User: What surface does this antibody Fv cover on its target, the phosphocarrier protein HPr from Lachnospiraceae?

Target: MESVKICFDNADEVWKFVNTIRKFDGEYDLAMGSYTVDAKSILGVCALGTGKSLELKLINPKGEENQLLTALHEYMVKK

Starting Fv: VH: EVQLVQSGAEVKKPGSSVKVSCKASGGTSRRPIYSWVRQAPGQGLEWMGVILPSAGITNYAQKFQGRVTITADESTSTAYMELSSLRSEDTAVYYCARLGDGAKAFGSWGQGTLVTVSS VL: NFMLTQPHSVSESPGKTVTISCTRSSGSISSGYVQWYQQRPGSAPTTVIYENDERPSGVPDRFSGSIDSSSNSASLTISGLKTEDEADYYCQSLDISSKVFVFGGGTKLTVL

Reply: It covers a hydrophobic helical patch at Ile42, Leu43, Cys46 and Ala47, another helix bearing Trp15 and Arg22, and strands carrying Thr36 and the acidic Glu27, Asp29 and Asp38. Every structure and binding verdict here is computed, not measured. Numbering is sequential along each chain, and each variant is compared with the reference, the best design so far.

User: What does valine in place of light-chain Ile96 do?

Reply: It is predicted to be harmless. The shorter side chain still meets the target's Ala11, Trp15 and Cys46, trading Ile42 for Val14. Neutral mutations like this are not carried forward.

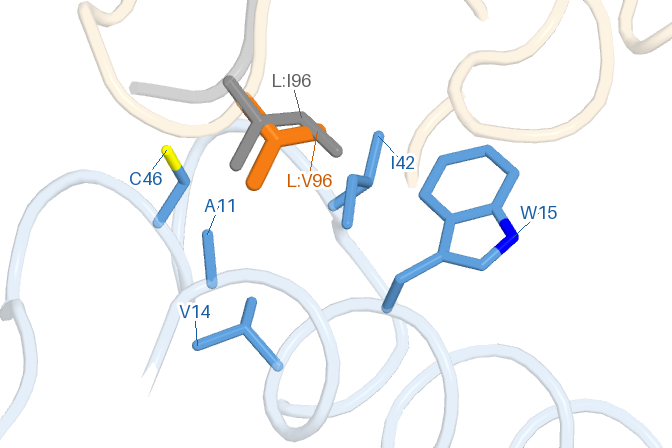
Valine (orange) in place of light-chain Ile96 (gray), with target Ala11, Val14, Trp15, Ile42 and Cys46 in blue. These views use one predicted model apiece and draw its polar contacts as dashes; the text follows the consensus of the predictions, so the two can differ.

User: And glutamine in place of heavy-chain Gly102?

Reply: Predicted binding is unchanged. Glycine only grazes the target, whereas glutamine hydrogen-bonds to target Arg22 and rests against Lys40. Losses elsewhere may offset this: heavy-chain Arg30 loses its salt bridge to target Glu27, and heavy-chain Leu99 leaves target Leu43.

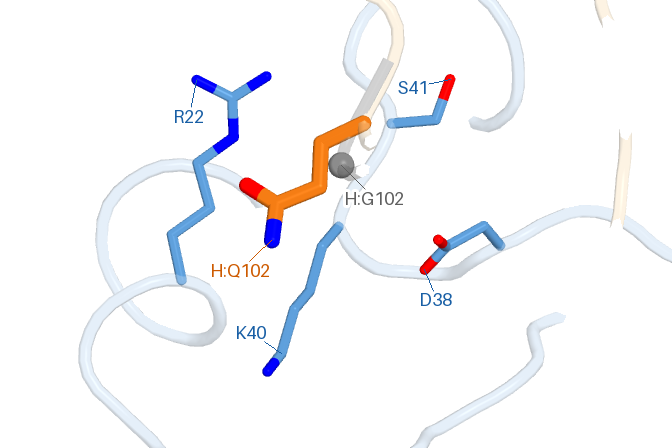
Glutamine in place of heavy-chain Gly102, with target Arg22, Asp38, Lys40 and Ser41.

User: What about isoleucine in place of light-chain Leu94?

Reply: This variant is computed to be neutral. Leucine lies against target Ile42 and Leu43, while isoleucine, branching nearer the backbone, only brushes Leu43. Some heavy-chain packing also goes, and light-chain Lys99 reaches target Leu43. The contacts don't explain why the losses are tolerated.

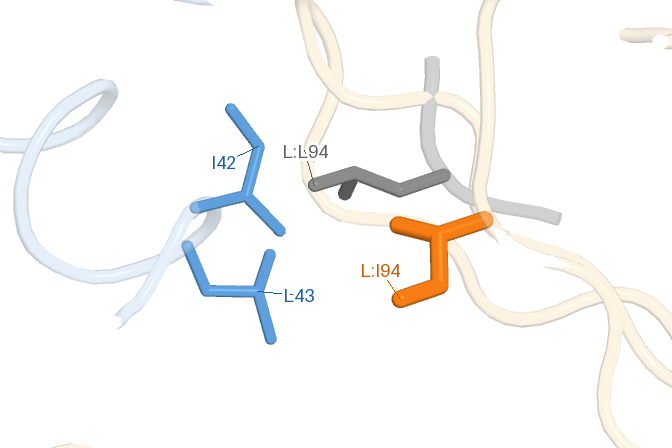
Isoleucine in place of light-chain Leu94, with target Ile42 and Leu43.

User: How does tyrosine in place of light-chain Lys99 fare?

Reply: It is predicted neither to strengthen nor to weaken binding. Tyrosine keeps lysine's contact with target Cys46 and Ala47, hydrogen-bonds to their backbone and reaches Leu43. Perhaps in exchange, light-chain Leu94 loses target Ile42, and heavy-chain Arg30 loses its salt bridge to target Glu27.

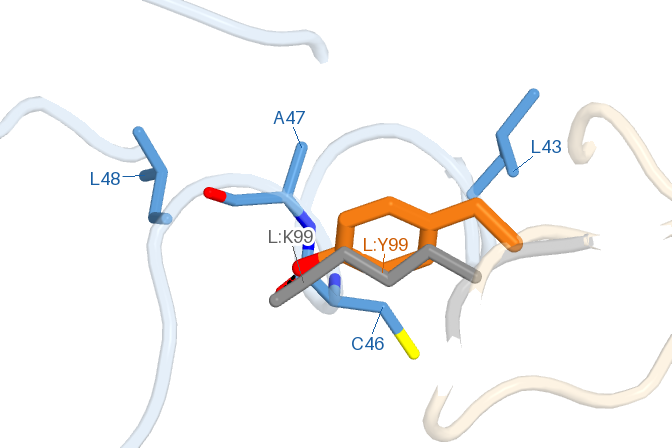
Tyrosine in place of light-chain Lys99, with target Leu43, Cys46, Ala47 and Leu48.

User: And threonine in place of light-chain Ser30?

Reply: The computed effect is neutral. Serine skims target Trp15, and threonine forms a hydrogen bond to it. That bond uses the binder's backbone, so the added methyl group appears to contribute little.

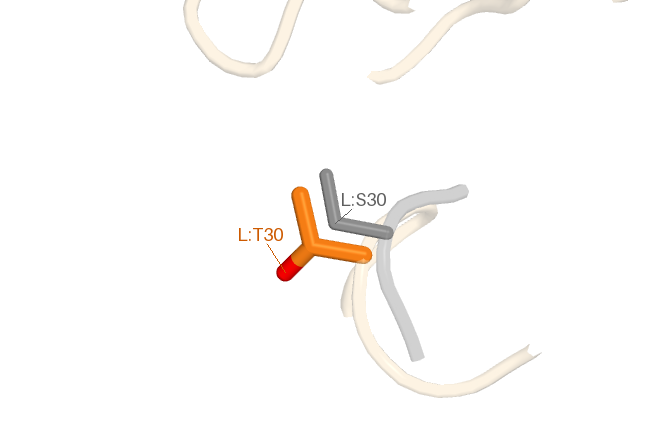
Threonine in place of light-chain Ser30, with no target residue near enough to draw.

User: What happens with isoleucine in place of heavy-chain Ala103?

Reply: The mutation is predicted to be harmless. Neither residue keeps a steady hold on the target, so the extra hydrophobic bulk probably has nothing there to bury against.

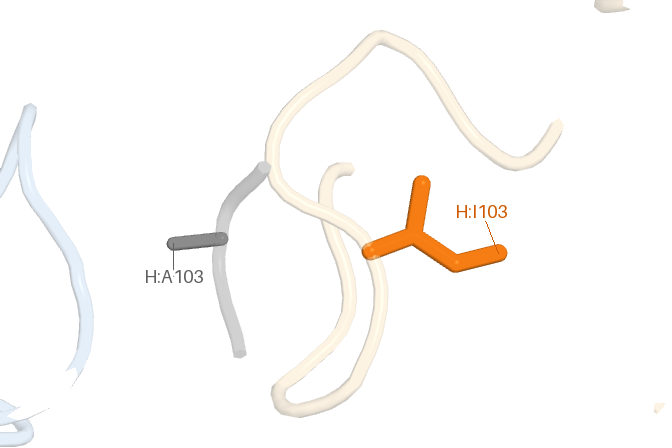
Isoleucine in place of heavy-chain Ala103, with the old binder overlaid on the new pose and no target residue near enough to draw.

User: What about tyrosine in place of light-chain Gly32?

Reply: Binding is predicted to stay about level. Despite its large ring, tyrosine makes only glancing contact with target Trp15, as glycine does. Some heavy-chain packing against target Leu43 and Gly44 disappears without apparent cost.

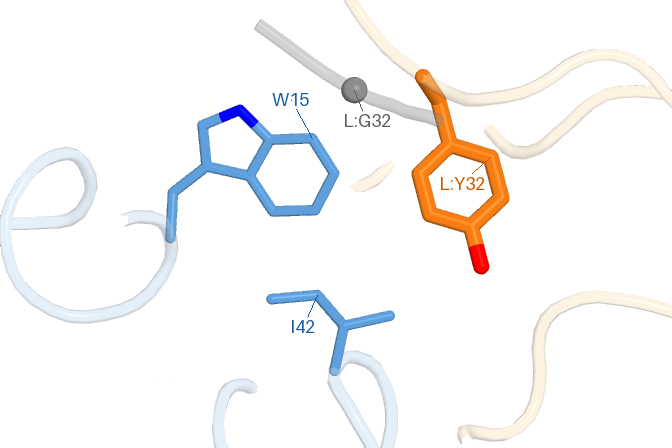
Tyrosine in place of light-chain Gly32, with target Trp15 and Ile42.

User: And serine in place of light-chain Ile96?

Reply: It is computed to be neutral. Isoleucine nestles among target Ala11, Trp15, Ile42 and Cys46, while small, polar serine scarcely reaches Trp15 and Cys46. Together with the valine variant, this suggests that the position matters less than its contacts imply.

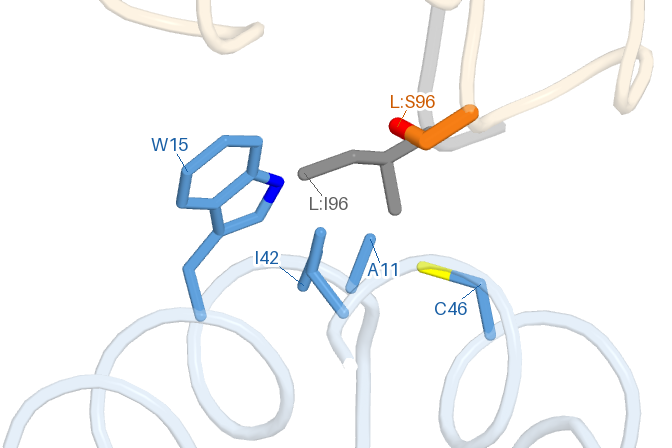
Serine in place of light-chain Ile96, with target Ala11, Trp15, Ile42 and Cys46.

User: What does histidine in place of heavy-chain Arg31 do?

Reply: It is predicted to strengthen binding greatly, and this variant becomes the reference. Arginine forms a salt bridge with target Asp29 and lies along Thr36, Val37 and Asp38. Histidine keeps that packing, sits against Asp29 with a hydrogen bond replacing the salt bridge, and also bonds to the backbone of Thr36.

A compact polar ring may fit these strands better than a long, flexible side chain. The charge may be dispensable because heavy-chain Arg30 already pairs with the nearby acids.

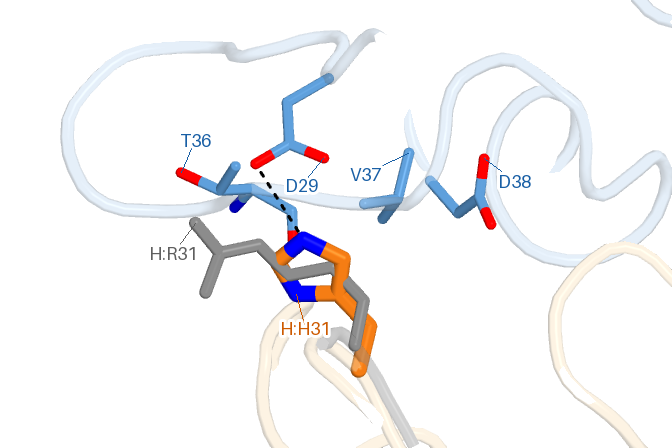
Histidine in place of heavy-chain Arg31, with target Asp29, Thr36, Val37 and Asp38.

User: And aspartate in place of heavy-chain Lys104?

Reply: This is computed to be highly favorable, and it joins heavy-chain His31 in the reference. Lysine touches target Ile42 and bonds to the backbone of Lys40, but holds its positive charge near target Arg22. Aspartate tucks against target Ser41 and Ile42, hydrogen-bonding to Ser41 and to the backbone of Ile42 and Leu43.

Reversing the charge probably relieves repulsion. A carboxylate also suits the start of a helix, where backbone NH groups lack partners within the helix.

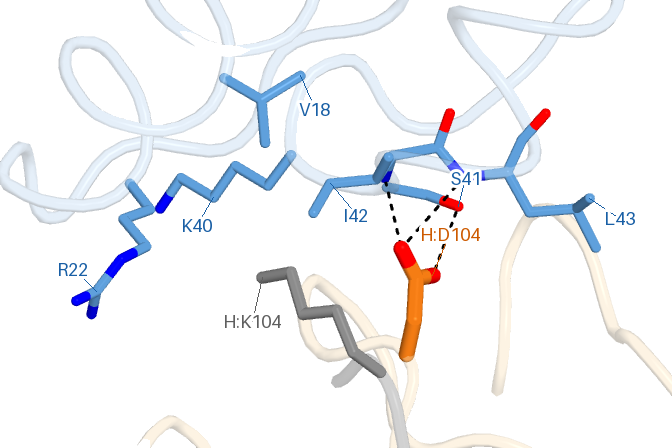
Aspartate in place of heavy-chain Lys104, with target Arg22, Lys40, Ser41, Ile42 and Leu43.

User: How about methionine in place of light-chain Ser31?

Reply: No real change in binding is predicted. Methionine settles against target Trp15, which serine hardly reaches, but covering more of that ring seems to add little.

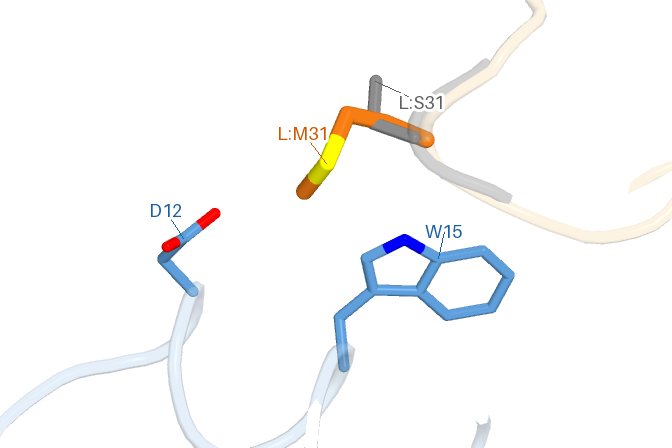
Methionine in place of light-chain Ser31, with target Asp12 and Trp15.

User: What comes of glutamine in place of heavy-chain His31?

Reply: It is predicted to impair binding severely, so histidine stays. Glutamine preserves the hydrogen bond to target Asp29 and contact with Val37 and Asp38, but loses the packing against Asp29 and Thr36 and the bond to Thr36's backbone. Nearby, heavy-chain Ser54 loses its backbone-to-backbone bond with target Thr36, and heavy-chain Arg30 its salt bridge with target Asp38.

Arginine and glutamine both engage target Asp29, so histidine's advantage plausibly lies in the ring's fit and its bond to Thr36.

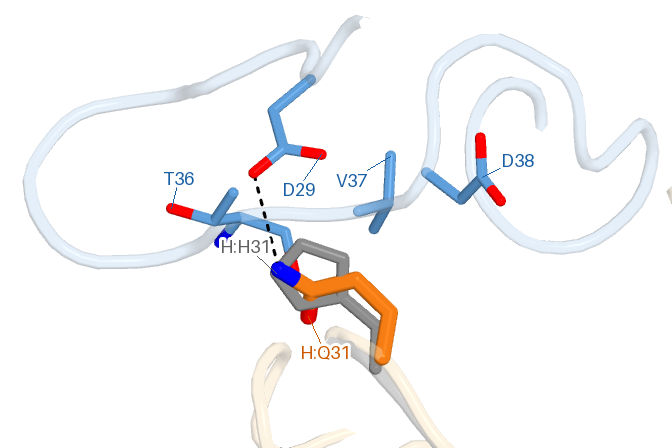
Glutamine in place of heavy-chain His31, with target Asp29, Thr36, Val37 and Asp38.

User: And arginine in place of light-chain Ser30?

Reply: That mutation is predicted to be harmless. Like serine, arginine only skirts target Trp15. With threonine also neutral, this position appears tolerant of differences in size and charge.

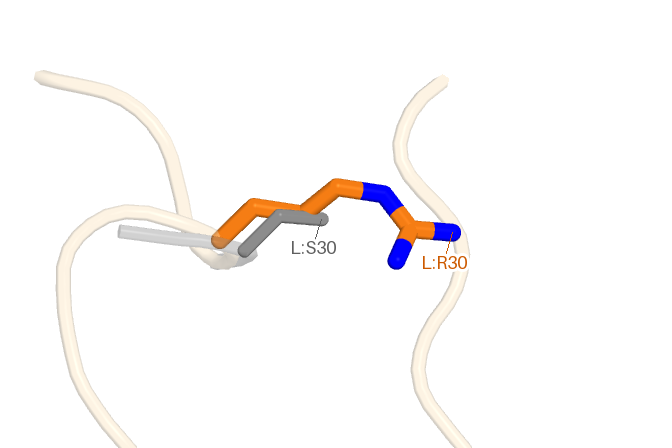
Arginine in place of light-chain Ser30, with no target residue near enough to draw.

User: What about phenylalanine in place of heavy-chain Ile57?

Reply: It is predicted to improve binding and is carried into the reference. Isoleucine contacts target Ala47, while phenylalanine spans both Ala47 and Leu43, although light-chain Lys99 no longer reaches the latter. The broad ring likely covers this hydrophobic helix face more fully.

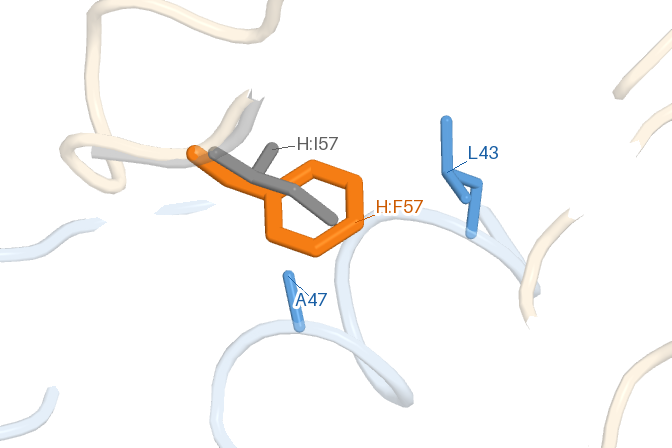
Phenylalanine in place of heavy-chain Ile57, with target Leu43 and Ala47.

User: And alanine in place of heavy-chain Gly56?

Reply: It is computed to be neutral, so the reference stands. Alanine rests on target Tyr35, which glycine merely grazes, but the added contact is apparently too small to matter.

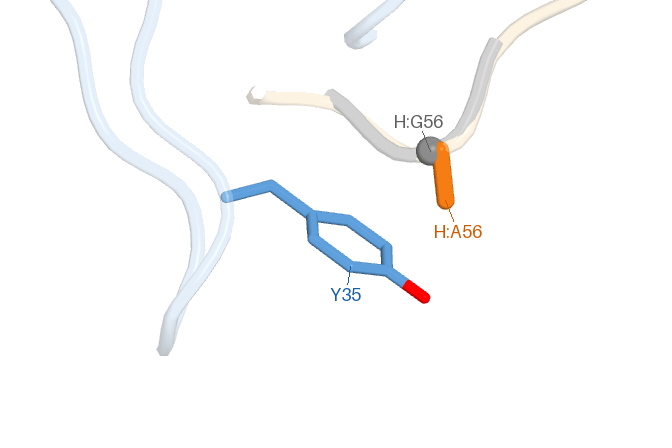
Alanine in place of heavy-chain Gly56, with target Tyr35.

User: Which design comes out best overall?

Reply: The variant combining heavy-chain His31, Phe57 and Asp104 with the unchanged light chain is predicted to bind far better than the start. Its interface is modelled with confidence, and in it heavy-chain Asp104 also forms a salt bridge with target Arg22.

Its sequence: VH: EVQLVQSGAEVKKPGSSVKVSCKASGGTSRHPIYSWVRQAPGQGLEWMGVILPSAGFTNYAQKFQGRVTITADESTSTAYMELSSLRSEDTAVYYCARLGDGADAFGSWGQGTLVTVSS VL: NFMLTQPHSVSESPGKTVTISCTRSSGSISSGYVQWYQQRPGSAPTTVIYENDERPSGVPDRFSGSIDSSSNSASLTISGLKTEDEADYYCQSLDISSKVFVFGGGTKLTVL

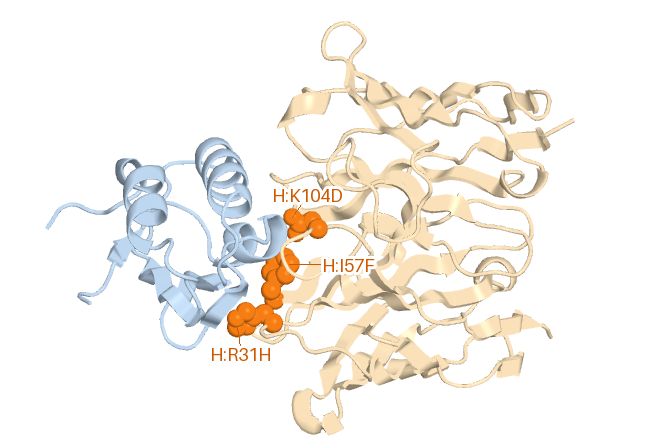
The whole final complex, with the target pale blue, the binder pale orange and the side chains that differ from the start as orange spheres.

User: So what does this target want from a binder?

Reply: The predictions favor histidine at heavy-chain position 31, fitted against target Asp29 and Thr36, and a short acidic side chain at heavy-chain 104, bonding to the helix start near target Ser41 and complementing Arg22. They also favor an aromatic ring at heavy-chain 57, over target Leu43 and Ala47.

Around these, heavy-chain Arg30 pairs with the target's acidic strands, light-chain Tyr33 and Glu51 meet target Arg22, and heavy-chain Ile33 and Val50 join light-chain Phe101 around target Leu43, though no variant tests those binder residues.

The predictions argue against arginine or glutamine at heavy-chain 31 and against lysine's positive charge at heavy-chain 104. They offer little reward for extra contact with target Trp15 or Tyr35.